Q: The target is a helix-turn-helix transcriptional regulator from Pseudomonas, and the binder is a nanobody.

The target sequence is: MVSIQNNKKGNKRSQKNLHLSERTLKAIVDYIESEISLAISVSEMAEIATQSRFYFARTFRASTGRSPQSYVLDSRLRRAEFLLSETDISLSKIANDSGFNSHSYFTTTFKKRIGITPGQYRDLHR

The starting nanobody is: ELQLVESGGGLVQAGGSLTVSCAASGDISNIKAMGWSRQAPGKERELVAEITRKGSTLYADTVKGRFTISRDNAKNTLYLQMNSLKPEDTAMYYCAAKKKRGGFLDPHWGQGTQVTVSG

Predicted structure:
Amino acid sequence: MVSIQNNKKGNKRSQKNLHLSERTLKAIVDYIESEISLAISVSEMAEIATQSRFYFARTFRASTGRSPQSYVLDSRLRRAEFLLSETDISLSKIANDSGFNSHSYFTTTFKKRIGITPGQYRDLHR
Amino acid sequence: ELQLVESGGGLVQAGGSLTVSCAASGDISNIKAMGWSRQAPGKERELVAEITRKGSTLYADTVKGRFTISRDNAKNTLYLQMNSLKPEDTAMYYCAAKKKRGGFLDPHWGQGTQVTVSG
């Protein structure tokens, strides 16, 4: 019988386990995606993992290859790509619906990570 | 479950030509676009070319007029024809597929094929 109970006695061993469980990672990814248009807190992600913020940053990076902040940013860009290709809503509304507080930051960041502007992306995928 | 396997990389002299290919297999459903990116040592991965499901193409400015992306749907294979190669084209070339999943487009990557341009 395998016990998965949260137990303070396992802290030292869990500190060496740098990977999040698949279930915990899925819960965090679901949280990010359900809140994509809103502010996303690294502290809330860490709470889902039942970890301190500093320890969470390490386990999340070990599990995903990305910092929590970078993962959230990439998720917002994937949301924006979907909206650009599948809808006709304005670029300003896409920025907002993807969780960017600034249209100019959205445009600059999208081009840096995707390689073209949001408008060019939309034109390509029409 | 989607698998992308690149091939065709190699060593070529400046001014030469090379074609790389990417075979897609497994779960190929919901692919919206496919493309090529490249990463030179010490540099960030950058977009080279993309082709959408409907056939629209995009090229990075650095390769326009020299590279051609194409797709053979019967073989589920993506191609990049590279002409007039320059030493700065030296990089690991990665195939990418962007799949629709819920309200997101998710990138899937192959393991890459090395292109080295000498001289």

Where do they meet?

A: The site is mostly helical. The nanobody's CDR3 lies against target Glu33, Ile36 and the stretch from Arg78 to Glu86, while CDR2 covers target Ile116, Leu124 and His125. Numbering runs sequentially along each chain, with no antibody scheme. All structures and effects here are computed predictions, not measurements. Each variant is compared with the baseline, the best design up to that point.

Q: What happens with leucine 105 to histidine and proline 107 to glutamine, both in CDR3?

A: Predicted affinity decreases sharply. His105 keeps leucine's backbone hydrogen bond to target Arg78 and its packing against Glu81 and Phe82, but Gln107 only grazes Arg78, where proline rests. Either the lost packing or a polar ring at 105 could be responsible.

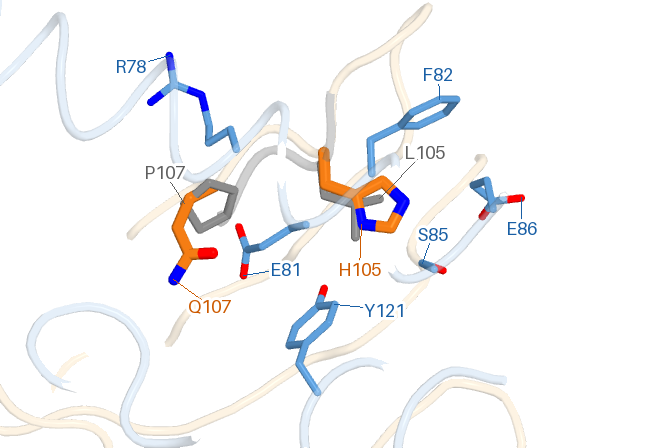
Leucine 105 to histidine and proline 107 to glutamine near target Arg78, Glu81 and Phe82, with old side chains gray, new ones orange and target residues blue. The close-ups each come from a single predicted structure, whose polar contacts are dashed; the text goes by what most predictions agree on, which may be fewer bonds.

Q: And leucine 58 to phenylalanine in CDR2, with phenylalanine 104 to histidine in CDR3?

A: The pair is predicted to destabilize the complex greatly. In the baseline, Leu58 lies against target Ile116 and Leu124, and Phe104 nestles among target Glu33, Ile36, Arg78 and Arg79. The variant cannot be placed reliably, so its contacts are unknown.

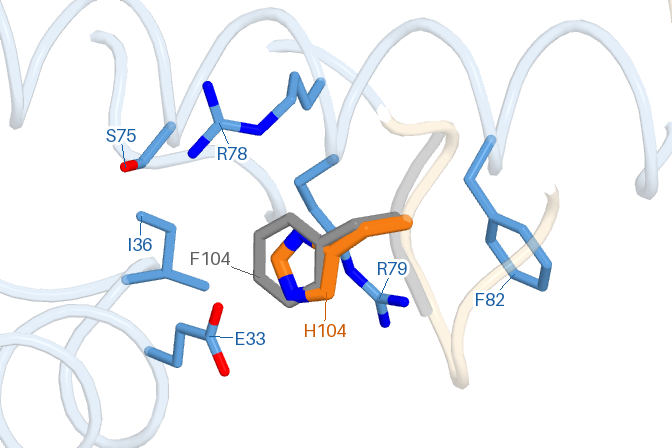
Phenylalanine 104 to histidine, with target Glu33, Ile36, Arg78 and Arg79.

Q: What about leucine 105 to isoleucine?

A: Predicted affinity increases, and this variant becomes the baseline. Both residues make the backbone bond to target Arg78 and touch Glu81 and Phe82, so the contacts do not explain the gain. Isoleucine branches closer to the backbone, which may steady the loop or fit the helix better.

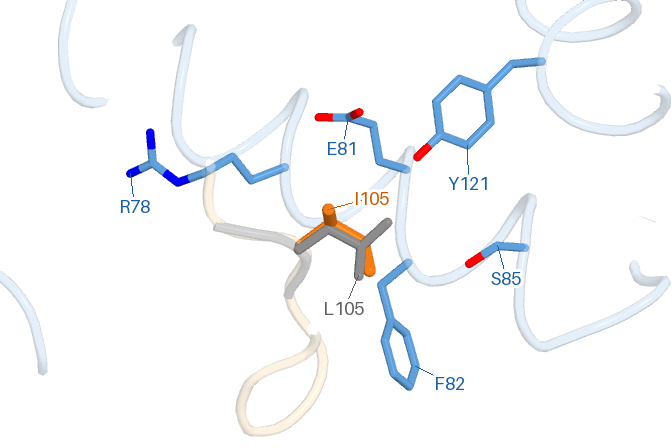
Leucine 105 to isoleucine, beside target Arg78, Glu81 and Phe82.

Q: How do glutamate 50 to valine and serine 56 to glutamate fare in CDR2?

A: They bring a large decrease in predicted affinity. Baseline Glu50 touches target Leu124 and hydrogen bonds to His125, while binder Ser56 just brushes Leu124. No dependable arrangement emerges for the variant. Valine cannot make that side-chain bond, and a new charge near leucine may be unwelcome, but the effects cannot be separated.

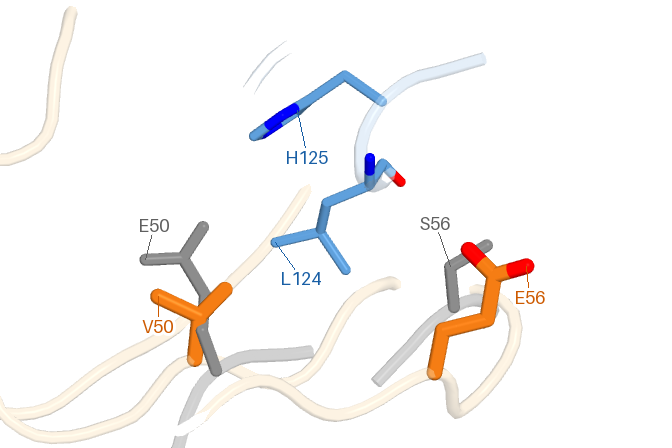
Glutamate 50 to valine and serine 56 to glutamate, near target Leu124 and His125.

Q: Suppose leucine 58 to phenylalanine comes with glycine 103 to tyrosine in CDR3?

A: That combination is predicted to stabilize the complex, and both substitutions are carried forward. Phe58 covers target Ile116 and Leu124, as leucine does. Tyr103 retains glycine's backbone hydrogen bond to target Arg79 and adds packing against Phe82. The extra buried surface plausibly helps, though neither substitution is isolated.

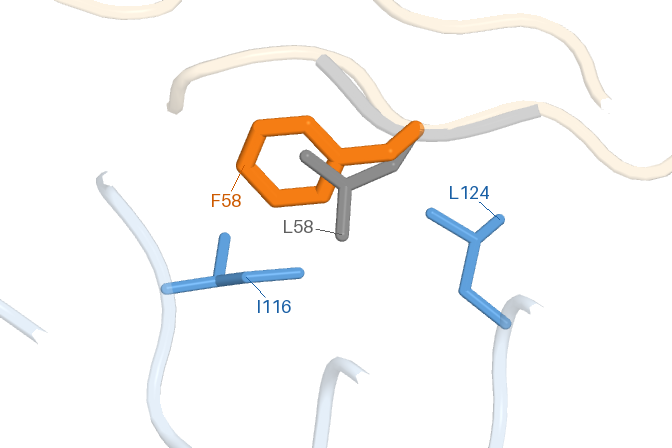
Leucine 58 to phenylalanine, with target Ile116 and Leu124.

Q: What does glutamate 50 to histidine do?

A: Predicted affinity is essentially unchanged, so the baseline keeps glutamate. His50 still hydrogen bonds to target His125 but gives up packing on Leu124, which binder Ser56 takes over. A negative charge at 50 therefore seems unnecessary.

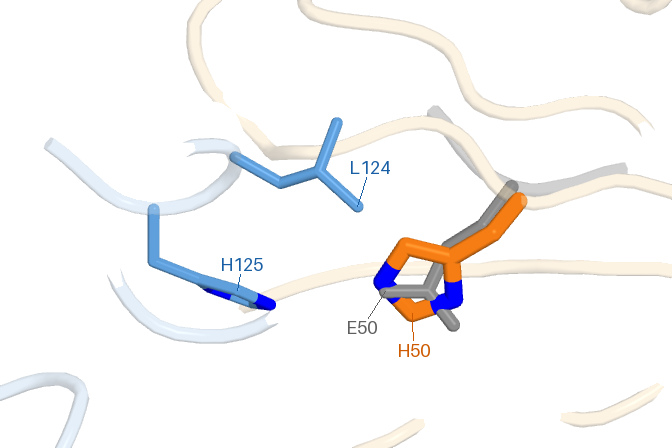
Glutamate 50 to histidine, beside target Leu124 and His125.

Q: And isoleucine 105 to tryptophan?

A: Predicted affinity decreases steeply. Tryptophan still lies against target Glu81 and Phe82, and it adds contact with Glu86 and a hydrogen bond to Ser85. However, the backbone bond to target Arg78 disappears. The bulky ring probably pushes the loop out of position, a cost the added contacts do not repay.

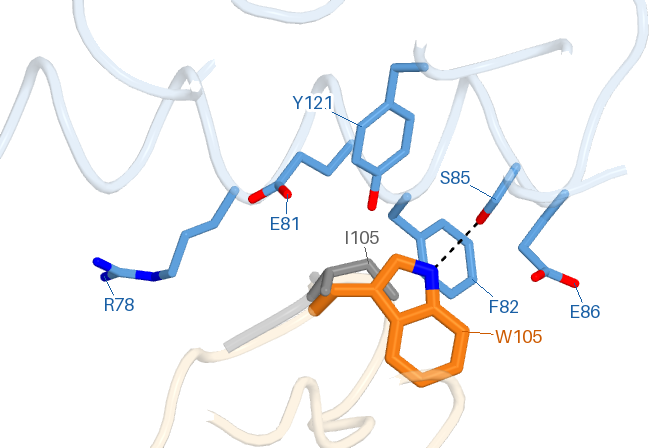
Isoleucine 105 to tryptophan, among target Arg78, Glu81, Phe82, Ser85 and Glu86.

Q: What follows from alanine 33 to serine in CDR1 and lysine 98 to arginine in CDR3?

A: Predicted affinity increases, and both join the baseline. Binder Ser33, like alanine, hardly reaches target His125. Arg98 keeps the salt bridge to target Glu81 and adds packing against Tyr121, which suits its flat guanidinium group. Elsewhere, binder Asp106 settles against target Arg78, while binder Glu50 loses its bond to His125. The contacts point toward arginine, but serine may contribute.

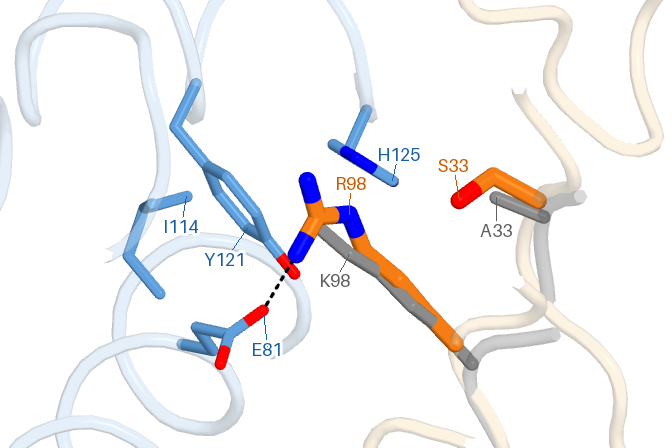
Lysine 98 to arginine and alanine 33 to serine, with target Glu81, Tyr121 and His125.

Q: How about arginine 101 to tyrosine with phenylalanine 104 to tryptophan, in CDR3?

A: These are predicted to destabilize the complex. Arg101 forms a salt bridge with target Glu33, despite sitting near the positive Arg78, whereas Tyr101 finds no lasting contact. Trp104 keeps the same neighbors as phenylalanine. The lost bridge is a likely cost, though the larger ring at 104 could also matter.

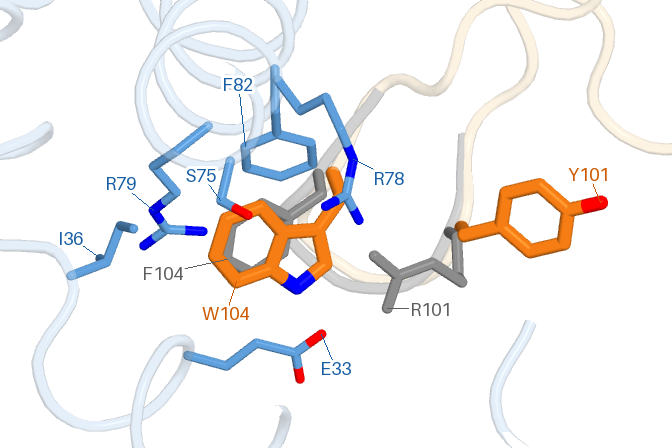
Arginine 101 to tyrosine and phenylalanine 104 to tryptophan, near target Glu33, Ile36, Arg78 and Arg79.

Q: And phenylalanine 58 to tyrosine with tyrosine 103 to arginine?

A: Predicted affinity stays about level, and neither is kept. Tyr58 preserves the packing on target Ile116 and Leu124. Arg103 keeps the backbone bond to target Arg79 and trades the Phe82 contact for packing on Arg79 and a hydrogen bond to the backbone of target Glu33. Repulsion from Arg79 may offset those gains.

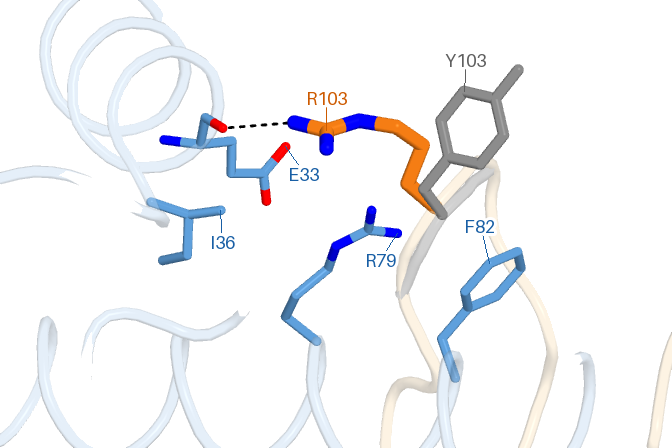
Tyrosine 103 to arginine, with target Glu33, Arg79 and Phe82.

Q: What is the effect of lysine 54 to arginine in CDR2?

A: There is no appreciable change in predicted affinity, so lysine stays. Lys54 only skims target Arg126, while arginine hydrogen bonds to its backbone. A bond at the end of the target chain, probably competing with water, may be worth little.

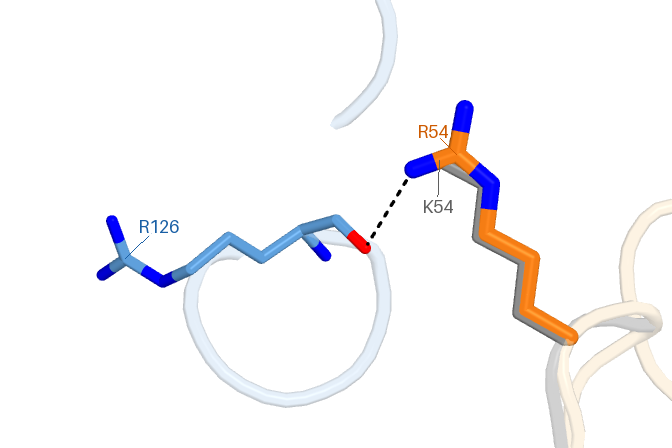
Lysine 54 to arginine, beside target Arg126.

Q: What about serine 33 to aspartate with phenylalanine 58 to asparagine?

A: Predicted affinity decreases markedly. Binder Asp33 gains a hydrogen bond to target His125, and binder Lys54 now rests on Arg126. Asn58, however, keeps only target Leu124 and loses Ile116. A small polar residue probably suits this hydrophobic patch poorly, though the aspartate may also be costly.

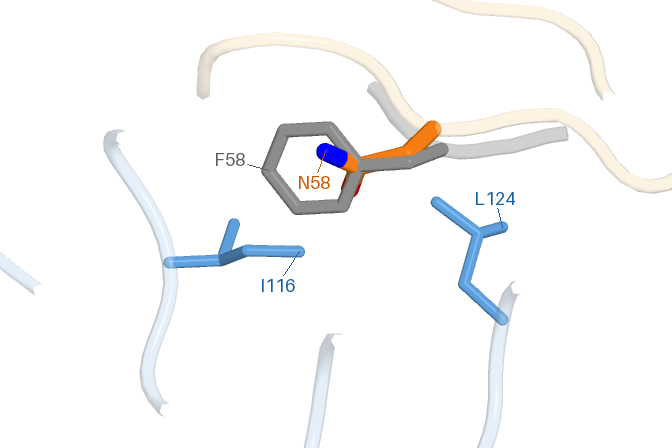
Phenylalanine 58 to asparagine, near target Ile116 and Leu124.

Q: And isoleucine 105 to histidine, on its own?

A: It is predicted to destabilize the complex severely. Isoleucine's backbone bond to target Arg78 and packing on Glu81 and Phe82 give way to a model too uncertain to interpret. Together with the other variants at 105, this suggests a preference for a compact aliphatic side chain.

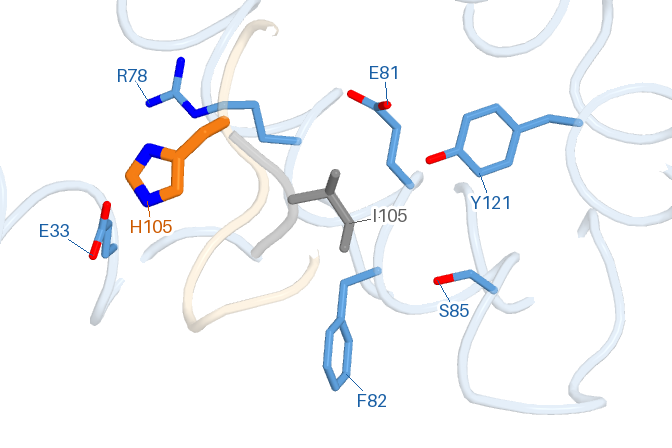
Isoleucine 105 to histidine, overlaid on the baseline's pose, with target Arg78, Glu81 and Phe82.

Q: How does phenylalanine 58 to leucine fare with phenylalanine 104 to lysine?

A: A large decrease in predicted affinity follows. Leu58 still covers target Ile116 and Leu124. Lys104 forms a salt bridge with target Glu33 but loses Ile36 and Arg79. Meanwhile binder Arg101 loses its own bridge to Glu33, and binder Asp106 its packing on Arg78. Lysine seems to displace an existing charge pair while sacrificing hydrophobic contact.

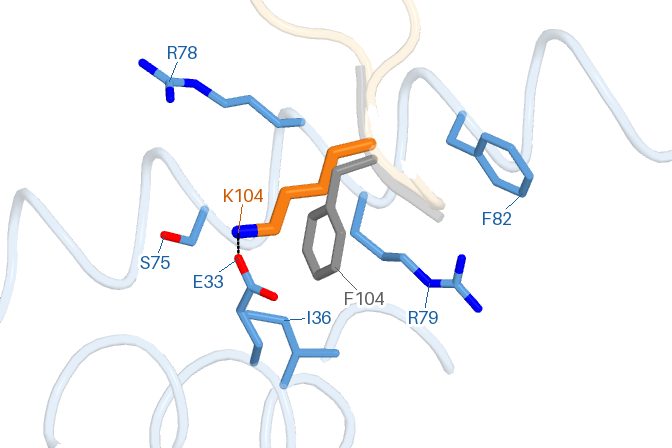
Phenylalanine 104 to lysine, among target Glu33, Ile36, Arg78 and Arg79.

Q: What about serine 56 to leucine with phenylalanine 104 to histidine?

A: Predicted affinity decreases. Leu56 packs against target Leu124 more fully than serine, and binder Glu50 and Lys54 gain hydrogen bonds to target His125 and the Arg126 backbone. His104 keeps target Glu33, Arg78 and Arg79 but, like lysine, misses Ile36. That hydrophobic contact may outweigh the CDR2 gains.

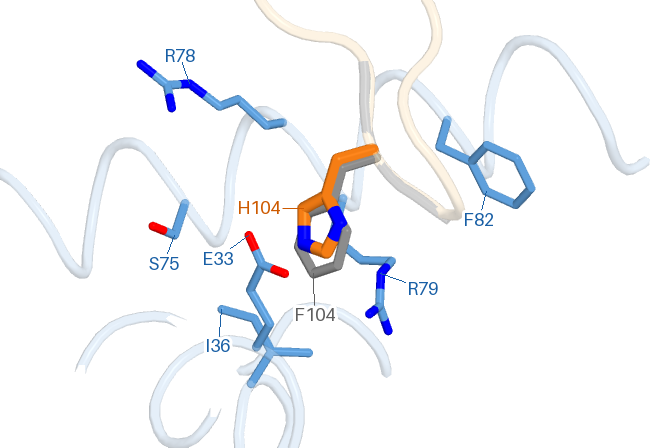
Phenylalanine 104 to histidine, beside target Glu33, Ile36, Arg78 and Arg79.

Q: And phenylalanine 58 to leucine with tyrosine 103 to histidine?

A: Predicted affinity holds roughly steady, and the baseline stands. Leu58 retains target Ile116 and Leu124, while His103 keeps both the backbone bond to target Arg79 and the packing on Phe82. This hints that the earlier gain at these positions owes more to replacing glycine than to enlarging residue 58.

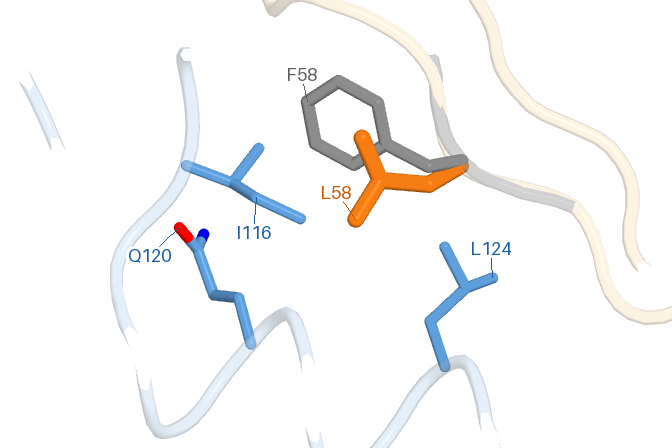
Phenylalanine 58 to leucine, with target Ile116, Gln120 and Leu124.

Q: What happens with arginine 101 to glycine and isoleucine 105 to leucine?

A: The pair is predicted to destabilize the complex strongly. Gly101 has no stable contact in place of the bridge to target Glu33, and the nanobody shifts. Leu105 now meets target Asp74, Arg78, Arg113 and Ile114, its backbone bonding to Glu81 instead of Arg78. Binder Tyr103 and Phe104 find new contacts, but Lys32 and Arg98 lose their bridges to target Glu86 and Glu81, and binder Thr52 leaves target His125. Glycine may both remove an anchor and loosen the loop.

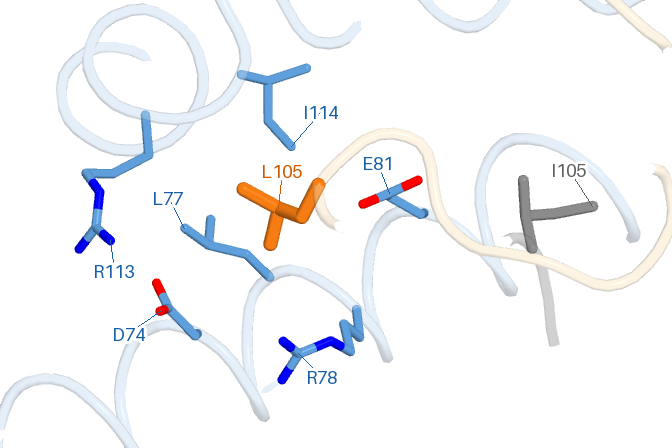
Isoleucine 105 to leucine, with the baseline overlaid on the variant's pose, near target Asp74, Arg78, Glu81, Arg113 and Ile114.

Q: And serine 33 to aspartate with arginine 101 to tyrosine?

A: Predicted affinity decreases greatly. Binder Asp33 hydrogen bonds to target His125, which serine scarcely reaches, but Tyr101 forfeits the bridge to target Glu33, and binder Asp106 stops packing on target Arg78. Both variants containing Asp33 fare badly, perhaps because its charge is costly to strip of water, although it never appears alone.

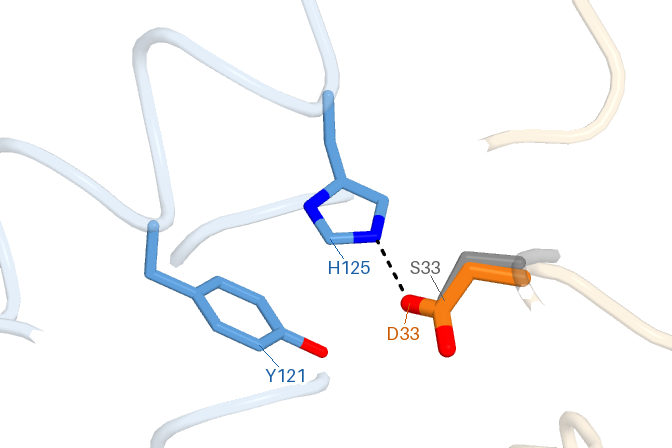
Serine 33 to aspartate, near target Tyr121 and His125.

Q: Which design ranks highest overall?

A: It is the one carrying alanine 33 to serine, leucine 58 to phenylalanine, lysine 98 to arginine, glycine 103 to tyrosine and leucine 105 to isoleucine. Its predicted affinity is far above that of the start, and its interface is modelled with confidence.

Its sequence is: ELQLVESGGGLVQAGGSLTVSCAASGDISNIKSMGWSRQAPGKERELVAEITRKGSTFYADTVKGRFTISRDNAKNTLYLQMNSLKPEDTAMYYCAARKKRGYFIDPHWGQGTQVTVSG

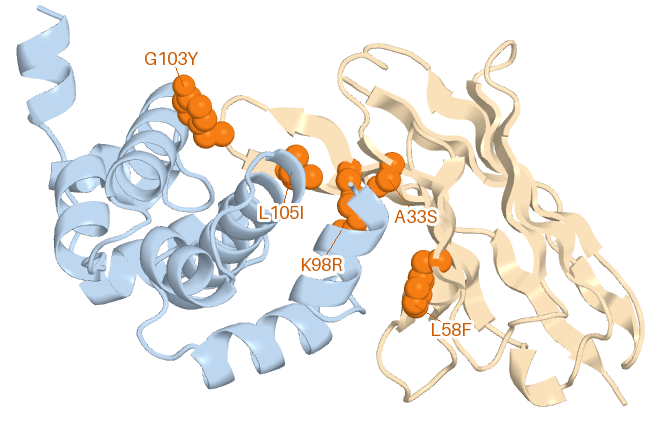
The whole complex, with the target pale blue, the binder pale orange and side chains that differ from the start as orange spheres.

Q: What does this target want from a binder?

A: The predictions favor a CDR3 with two hydrophobic anchors: phenylalanine at 104, reaching target Ile36, and isoleucine at 105, lying against target Glu81 and Phe82 with its backbone bonded to Arg78. Around them they favor complementary charges, with binder Arg101, Arg98, Lys32 and Asp106 pairing with target Glu33, Glu81, Glu86 and Arg78, respectively.

There is more freedom at binder 58, where leucine, phenylalanine or tyrosine covers target Ile116 and Leu124, and at 103, where tyrosine, histidine or arginine reaches the target. The predictions disfavor histidine or tryptophan at 105. On the evidence of paired substitutions, they also disfavor histidine or lysine at 104, asparagine at 58, aspartate at 33 and the loss of Arg101. Extra hydrogen bonds at the rim do not appear to make up for a lost anchor.